# Shaping a minibinder for an RTX toxin-activating lysine-acyltransferase

A helical tryptophan, set among nonpolar side chains and flanked by arginines and lysines, distinguishes this site on the RTX toxin-activating lysine-acyltransferase from Roseobacteraceae. All structures here are computed, and all binding outcomes are predictions from them rather than measurements.

Target sequence: MNDLVDSTGKSLPRFETPSADLLRAYGDAMFLAFRSRYHSKISVGNLRSAFEPPLVFGQYKIFRFDGVPRAILTWANLSEEAEKKYVAGGGLLPSDWNSEGGRLWVIDIIAPYRKLMSGVWDWGMVPGNLSETGFLYIRPEKDRDSRRVVEVCFDRLPKKLKLLDLSKF

Starting binder, 72 residues: GDDELVDYSMDFGFFPLDLGEDALEAGDLAEMRELYPELVRFLETPARRAMIVEEDEPRMREVVRRIAEALA

Predicted structure:
């Protein structure tokens, strides 16, 4: 076992022995991704980039009903530099996901069952579940080429949600 | 059924608006009847209205108006 190599002859790192819980989370994420019109159309490599870092860092919530994963939410703590890259449409490196002192961004939600999104939303809006104060996220428009950055502040009135000016990134 | 697959992956918190607009475009009266009370609750309940991005509120009011006309 100490002599396992990949297809290029490179030795397999011993720290890549994932727990049963992590393997289950990979399976749950893929089960949901197969049921998403968006996620089912992207490459396995892009799915890995989207889900492996938050799964490994524990920056996800899987919502289960009847013992079955029905939704997943992932988040990241992004530095200012990672935010600029992300808002501009760039990918995130694994190290971007857990930046010290970074702001919390909801990165992805898969909720392919109509009535479950309100539960995902309600969980994220409870102070202490995802954040004590709020979070940010990118909201695509229907054409998928437009991007809106939304700031959520749990205590802001009259509106908890606010569109941010893209020039601020 | 219980496994209706709809892609909500990136529109956190605004399902009723998008579904309302789609139902109007399709002329789907049954879907409009299901959505109408939820959309009205979003607009009439201060806690729910606080969750509407300000720029989307006129869109939601227009969707509610058009659905009310279609159901009349």
């Amino acid at each position: 076992m100490n002599d396992l190599v990949d297809s290029t002859g490179k030795s397999l790192p011993r720290f890549e022995t994932p727990s049963a819980d992590l393997l289950r989370a990979y399976g749950d994420a893929m089960f949901l991704a197969f049921r998403s019109r968006y996620h089912s159309k992207i490459s396995v490599g892009n799915l890995r980039s989207a889900f492996e870092p938050p799964l490994v860092f524990g920056q996800y919530k899987i919502f289960r009903f009847d013992g079955v994963p029905r939704a997943i939410l992932t988040w990241a703590n992004l530095s200012e530099e990672a935010e600029k890259k992300y808002v501009a449409g760039g990918g995130l490196l694994p190290s971007d996901w857990n930046s010290e002192g970074g702001r919390l961004w909801v990165i992805d939600i898969i909720a392919p069952y109509r009535k479950l999104m309100s539960g995902v939303w309600d969980w994220g809006m409870v102070p202490g579940n995802l954040s004590e104060t709020g979070f940010l996220y990118i909201r695509p428009e229907k054409d998928r080429d437009s991007r809106r950055v939304v700031e959520v502040c749990f205590d802001r009135l009259p509106k908890k949600l606010k569109l941010l000016d893209l020039s601020k990134f | 059924g219980d496994d209706e697959l709809v892609d909500y992956s990136m529109d956190f918190g605004f399902f009723p608006l998008d579904l309302g607009e789609d139902a109007l475009e399709a002329g789907d009266l049954a879907e409009m009847r299901e959505l109408y009370p939820e959309l009205v609750r979003f607009l009439e309940t201060p806690a729910r209205r606080a969750m509407i991005v300000e720029e989307d509120e006129p869109r939601m009011r227009e969707v509610v108006r058009r659905i009310a006309e279609a159901l009349a």

Initially, binder Phe12 and Met51 rest against that tryptophan, target Trp121, while acidic binder residues pair with target Arg114, Arg139, Lys142 and Lys159. Each trial alters the parent sequence, the best design so far. Residues belong to the binder unless assigned to the target.

## Trial 1

Of the parent sequence and the Glu4Leu/Arg49Pro/Ala50Glu variant, the better predicted binder is the parent, by far. In helix 3, the backbones of Arg49 and Ala50 hydrogen-bond to target Lys159 and Lys160. Proline may distort this segment, although the variant cannot be placed reliably.

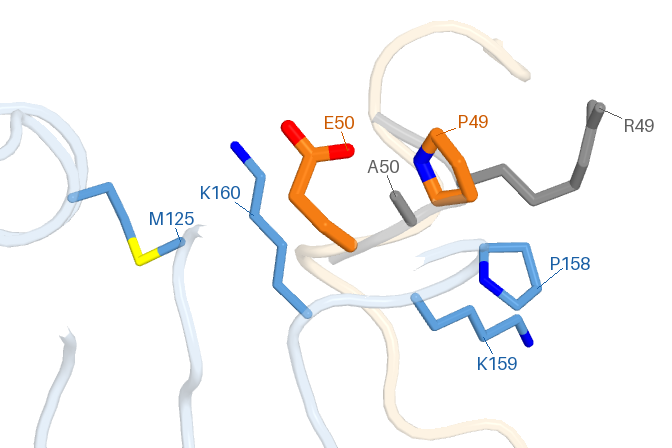
Ala50Glu and Arg49Pro near target Lys159 and Lys160, with old side chains gray, new ones orange and target residues blue. Throughout, dashed lines are the polar contacts of just the one model drawn; only those that persist from model to model count as bonds in the text.

## Trial 2

Compared with the parent sequence, Met10Tyr/Ile52Asn/Asp56Gln is predicted to bind far worse. Loop residues Met10 and Ile52 only graze the target, but Asp56 in helix 4 forms salt bridges with target Arg139 and Arg148. Neutral glutamine cannot replace that charge, one possible reason no dependable pose emerges.

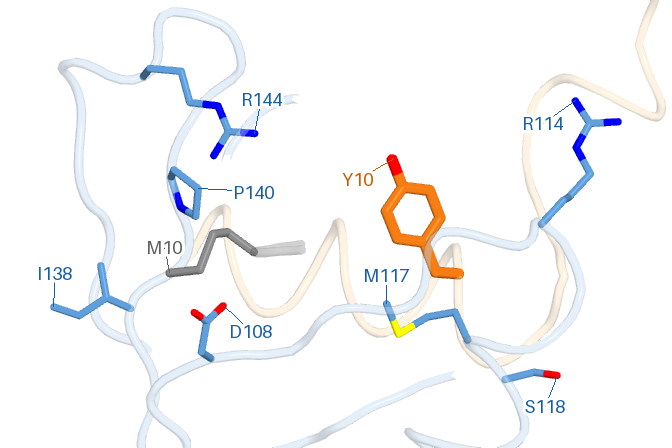
Met10Tyr superposed on the parent pose, with target Asp108, Met117 and Pro140.

## Trial 3

Incorporating Leu5Tyr, Phe14Thr and Leu19Ile is expected to leave affinity about unchanged, so the parent stays. Position 5 loses its packing against target Tyr113, and position 19 its slight contact with target Arg114. In helix 1, Phe14 lies against target Arg139 and Leu161, whereas threonine only brushes the surface. These contacts appear dispensable in this pose.

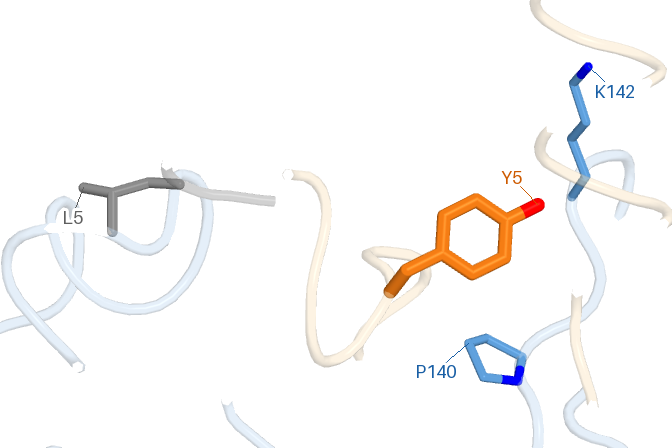
Leu5Tyr in superposition, with target Pro140 and Lys142.

## Trial 4

Between the parent sequence and Glu4Asp/Glu34Trp/Ala50Ile, prediction strongly favors the parent. Tryptophan removes the helix 2 charge that pairs with target Arg114, and branched isoleucine may crowd the backbone bond to target Lys160. The variant's placement is too uncertain to confirm either effect.

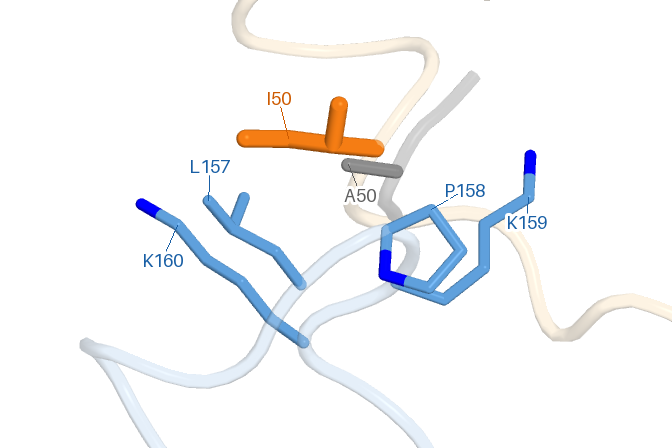
Ala50Ile beside target Pro158, Lys159 and Lys160.

## Trial 5

The computed binding of Asp7Glu/Ser9Thr/Val53Thr roughly equals that of the parent sequence, which is retained. Among these loop residues, Glu7 loses a hydrogen bond to the backbone of target Tyr38, while Thr9 gains packing against that residue, perhaps compensating. Thr53, shaped like valine, keeps the contacts with target Leu161 and Leu163.

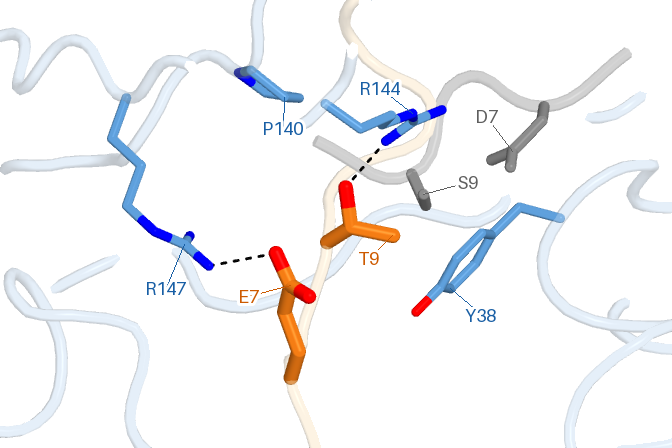
Ser9Thr and Asp7Glu in superposition, with target Tyr38 and Arg144.

## Trial 6

Introducing Asp7Asn and Ala50Lys is predicted to reduce affinity. Asp7 lies against target Arg37, and Ala50 bonds to the backbone of target Lys160. Both substitutions make the binder more positive beside basic residues, a plausible penalty, though no reliable complex is available to show it.

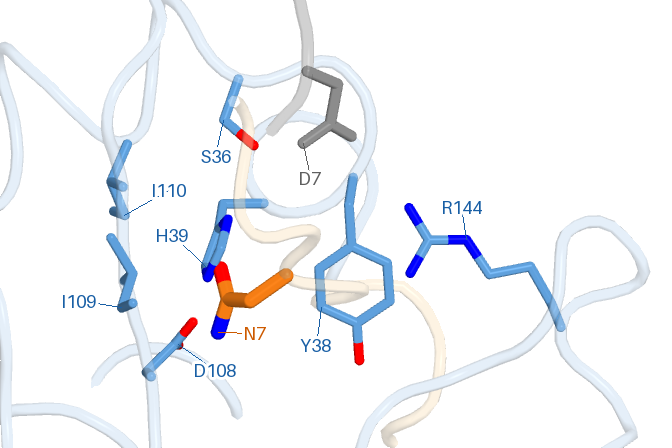
Asp7Asn superposed on the parent pose, with target Ser36, Tyr38 and His39.

## Trial 7

Of the parent sequence and Ser9Arg/Asp11Phe/Met51Trp, neither is predicted to bind appreciably better, and the parent stays. The binder shifts, leaving Arg9 without a lasting partner. Phe11 trades a salt bridge with target Arg139 for packing against target Ile109 and Met117, while Trp51 leaves target Trp121 for a patch including Met125 and Phe154. Nonpolar burial may offset the lost charge pairing.

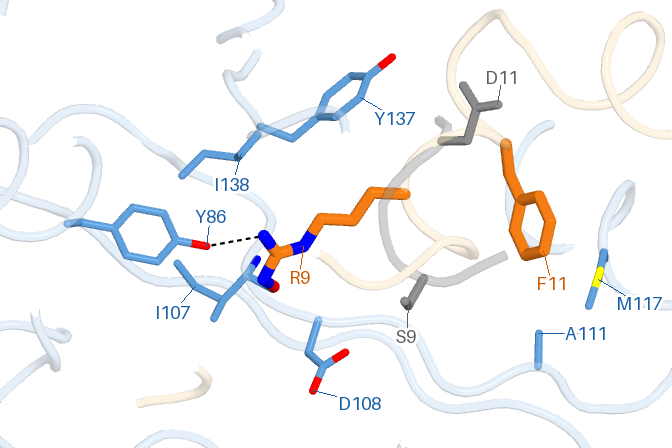
Ser9Arg and Asp11Phe in superposition, with target Asp108, Met117 and Tyr137.

## Trial 8

Against the parent sequence, Met10Ala/Phe15Ala/Pro46Arg has far worse modelled binding and no trustworthy pose. The contacts do not explain this: Met10 only skims the target, and helical Phe15 and Pro46 make no consistent contact.

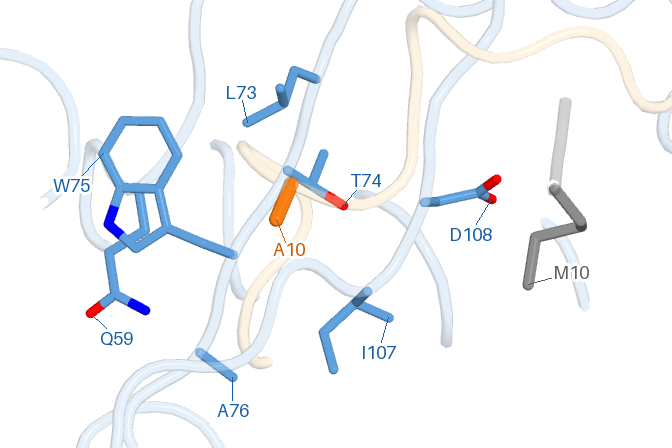
Met10Ala superposed on the parent pose, with target Ile107 and Asp108.

## Trial 9

Incorporating Leu5Arg and Phe12Tyr is predicted to boost affinity, and the variant becomes the parent sequence. Arg5 hydrogen-bonds to the backbone of target Gly89, replacing leucine's contact with target Tyr113. In helix 1, Tyr12 leaves the Trp121 patch of the target for its more polar Glu141 and Lys142. In the shifted pose, Met10, Phe14 and Phe15 cover that patch, and Tyr8 reaches target Tyr86 and Ile107. The gain may reflect this rearrangement, and neither substitution can be credited alone.

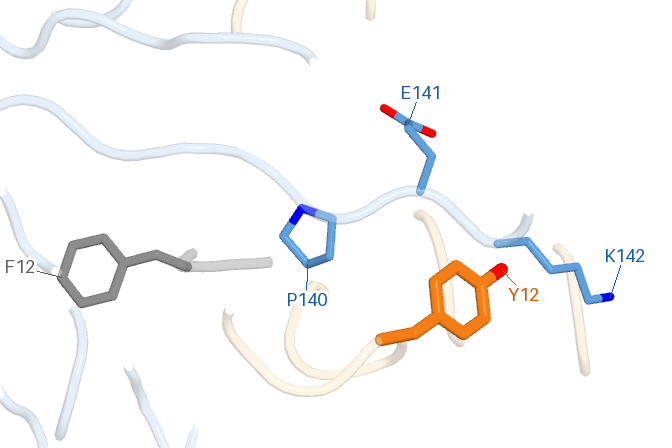
Phe12Tyr in superposition, with target Pro140, Glu141 and Lys142.

## Trial 10

Between the parent sequence and Ser9His/Met10Ile/Phe15Gln, prediction favors neither, so the parent remains. His9 exchanges a hydrogen bond to target Arg144 for contacts including target Tyr38 and His39, and Ile10 keeps most of methionine's packing. Gln15 gives up phenylalanine's packing around target Trp121, possibly cancelling any gain.

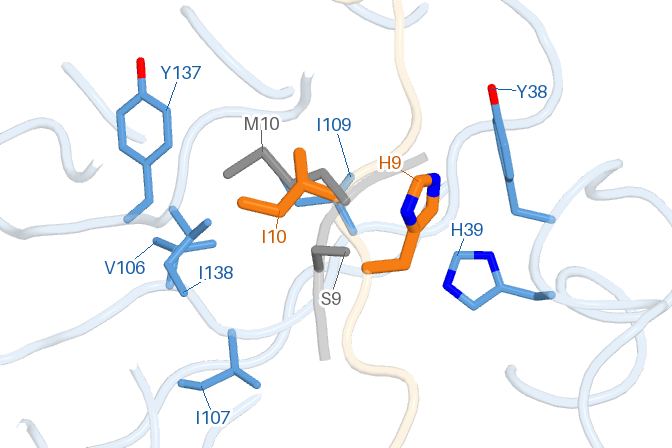
Met10Ile and Ser9His with target Tyr38, His39, Ile109 and Tyr137.

## Trial 11

Measured only by prediction against the parent sequence, Asp11Lys/Phe14Val/Leu19Ala binds far worse. Lys11 loses a hydrogen bond to target Ser36 and meets target Pro140, while Val14 and Ala19 disengage as the binder moves. Unlike in trial 3, Phe14 here covers target Ile109, Ala111, Met117 and Trp121, which may make shrinking it costlier.

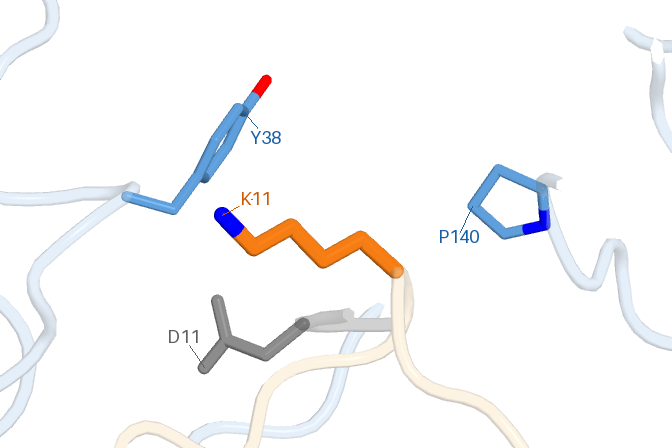
Asp11Lys in superposition, with target Tyr38 and Pro140.

## Trial 12

Introducing Tyr8His and Tyr12Phe is expected to reduce affinity. Phe12 returns to the patch around target Trp121, but His8 merely brushes target Met117, surrendering tyrosine's broad contact with target Tyr86, Leu92 and Ile107. The restored packing apparently fails to repay the losses in the loop.

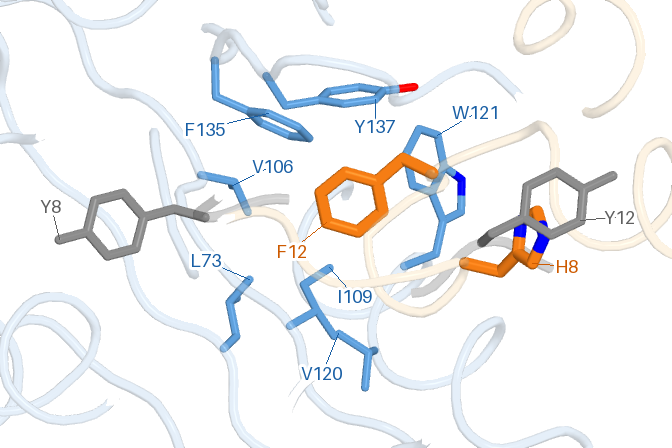
Tyr12Phe and Tyr8His in superposition, with target Ile109, Trp121 and Tyr137.

## Trial 13

Of the parent sequence and Arg48Leu/Ile52Leu, the parent is by far the better predicted binder. Leucine cannot reproduce the salt bridge from Arg48 in helix 3 to target Asp122. Ile52 hardly meets target Lys159 but may shape its own loop. With the variant's pose unresolved, either could matter.

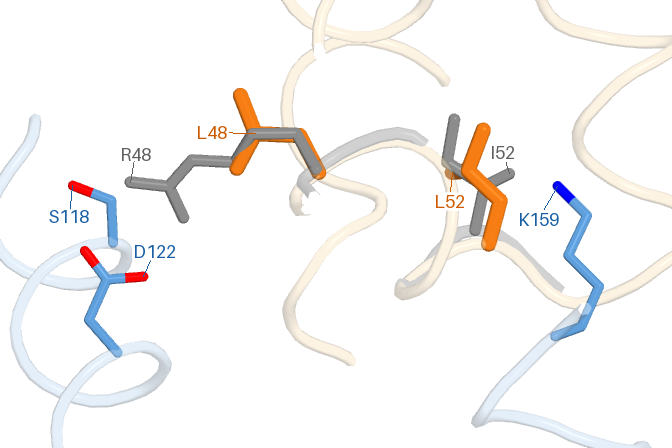
Arg48Leu and Ile52Leu with target Ser118, Asp122 and Lys159.

## Trial 14

Relative to the parent sequence, Arg5Glu/Val6Ile/Ile52Glu has much poorer computed binding. Arg5 bonds to the backbone of target Gly89, whereas Val6 and Ile52 touch the target only lightly. Glutamate lacks arginine's side-chain donors, which may contribute, although no credible pose is found.

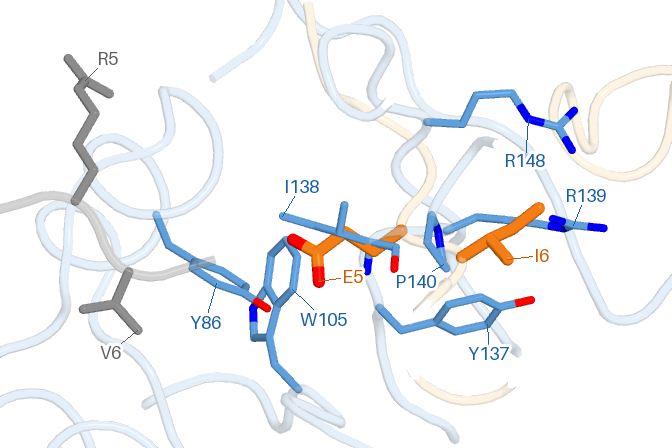
Arg5Glu and Val6Ile superposed on the parent pose, with target Tyr86, Trp105 and Tyr137.

## Trial 15

Incorporating Met10Ile, Gly13Pro and Phe14Leu is predicted to raise affinity, and all three are carried forward. The binder shifts again. Ile10 retains packing against target Val106, Ile109 and Tyr137, and its backbone bonds to target Trp121. Where glycine offers little, Pro13 rests on target Trp121 and Leu161, while Leu14 moves to target Arg139. Proline's nonpolar ring plausibly suits the indole, but its contribution is not isolated.

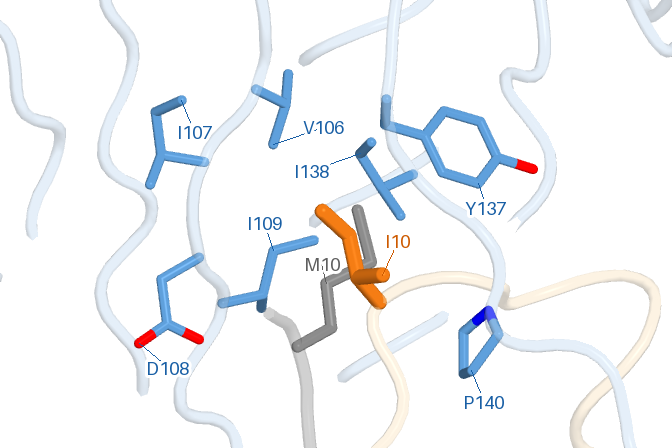
Met10Ile with target Val106, Ile109 and Tyr137.

## Trial 16

Between the parent sequence and Ile10Tyr/Glu31Asp/Asp56Tyr, prediction heavily favors the parent. Tyr10, perhaps too bulky for isoleucine's place, only grazes target Pro140 in an altered pose. The shorter Asp31 in helix 2 loses the salt bridge to target Arg114, and Tyr56 exchanges one with target Arg139 for packing against target Leu163.

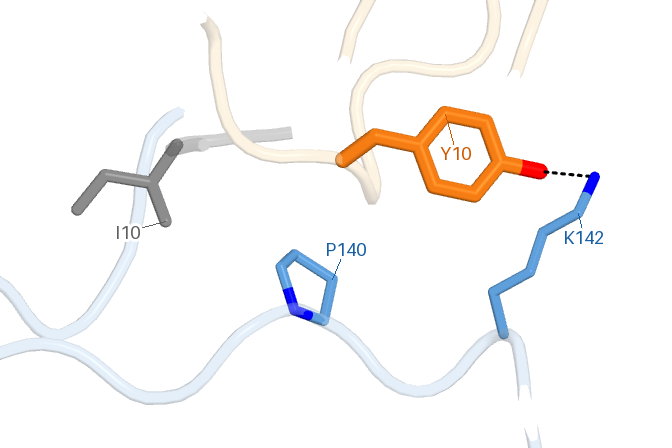
Ile10Tyr in superposition, with target Pro140 and Lys142.

## Trial 17

Compared with the parent sequence, Gly1Ala/Glu4Tyr/Tyr8Lys is predicted to bind worse. Position 1 stays free, Tyr4 loses the salt bridge to target Arg37, and Lys8 loses the packing against target Tyr38. The binder shifts, suggesting that these contacts help to hold its N-terminal loop.

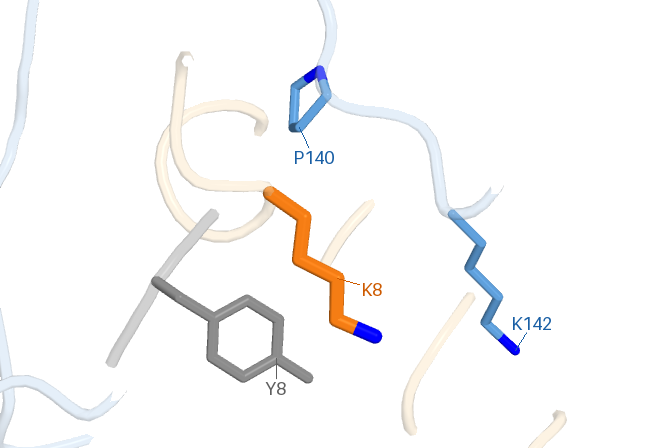
Tyr8Lys in superposition, with target Pro140 and Lys142.

## Trial 18

Introducing Ser9His, Phe15Gln and Pro16Leu is expected to boost affinity greatly, and all three are kept. Ser9 scarcely reaches target Met117, whereas His9 lies against target Pro140. Asp7 and Tyr8 gain hydrogen bonds to the target backbone, though Glu4 loses its salt bridge. Positions 15 and 16 make no lasting contact before or after, so any effect is probably indirect, perhaps through a more regular helix 1. His9 and Gln15 also appear in trial 10, but its different parent prevents crediting Leu16 alone.

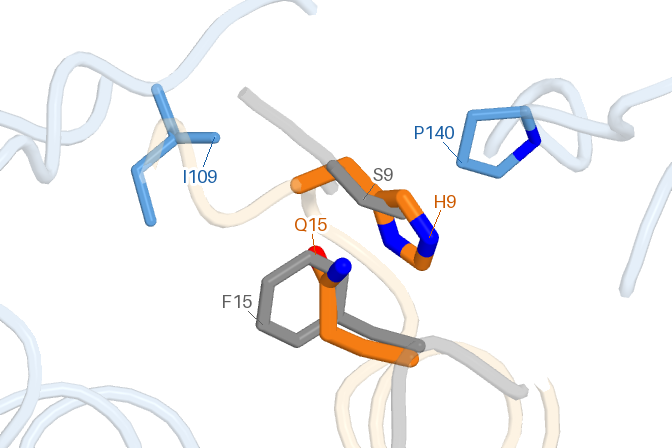
Ser9His and Phe15Gln with target Ile109 and Pro140.

## What the target wants

The trial 18 variant is the best overall, with a confidently modelled interface and far better predicted binding than the start. It carries Leu5Arg, Ser9His, Met10Ile, Phe12Tyr, Gly13Pro, Phe14Leu, Phe15Gln and Pro16Leu.

Final binder: GDDERVDYHIDYPLQLLDLGEDALEAGDLAEMRELYPELVRFLETPARRAMIVEEDEPRMREVVRRIAEALA

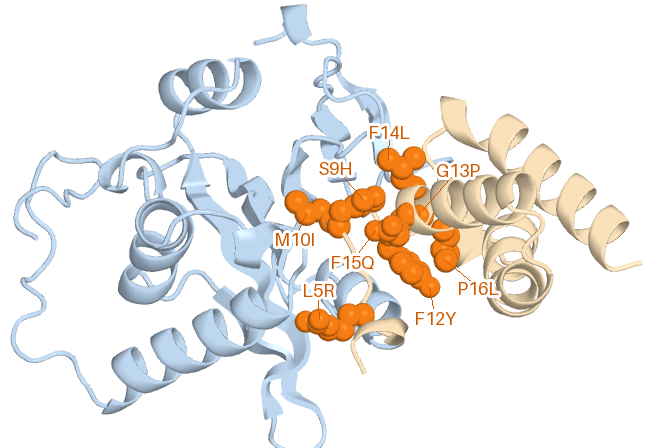
The final complex, with the target pale blue, the binder pale orange and side chains that differ from the start as orange spheres.

The predictions favor a largely nonpolar center: isoleucine at position 10 against target Val106, Ile109 and Tyr137, with Tyr12, Pro13 and Met51 around target Trp121. Alongside it, Asp7 and Tyr8 bond to the target backbone, His9 meets target Pro140, and a small branched residue at 53 fits target Leu161 and Leu163.

At the rim they favor complementary charges: acids at 11 and 56 for target Arg139, at 22 for target Lys142, at 31 and 34 for target Arg114, and at 57 for target Lys159, plus arginine at 48 for target Asp122.

Because substitutions always come in groups, the cautions are inferences. The predictions argue against tyrosine or alanine at 10, replacing Tyr8, altering the charged residues at 31, 34, 48 and 56, and changing Arg49, Ala50 or Ile52 beside the target's lysine-bearing loop.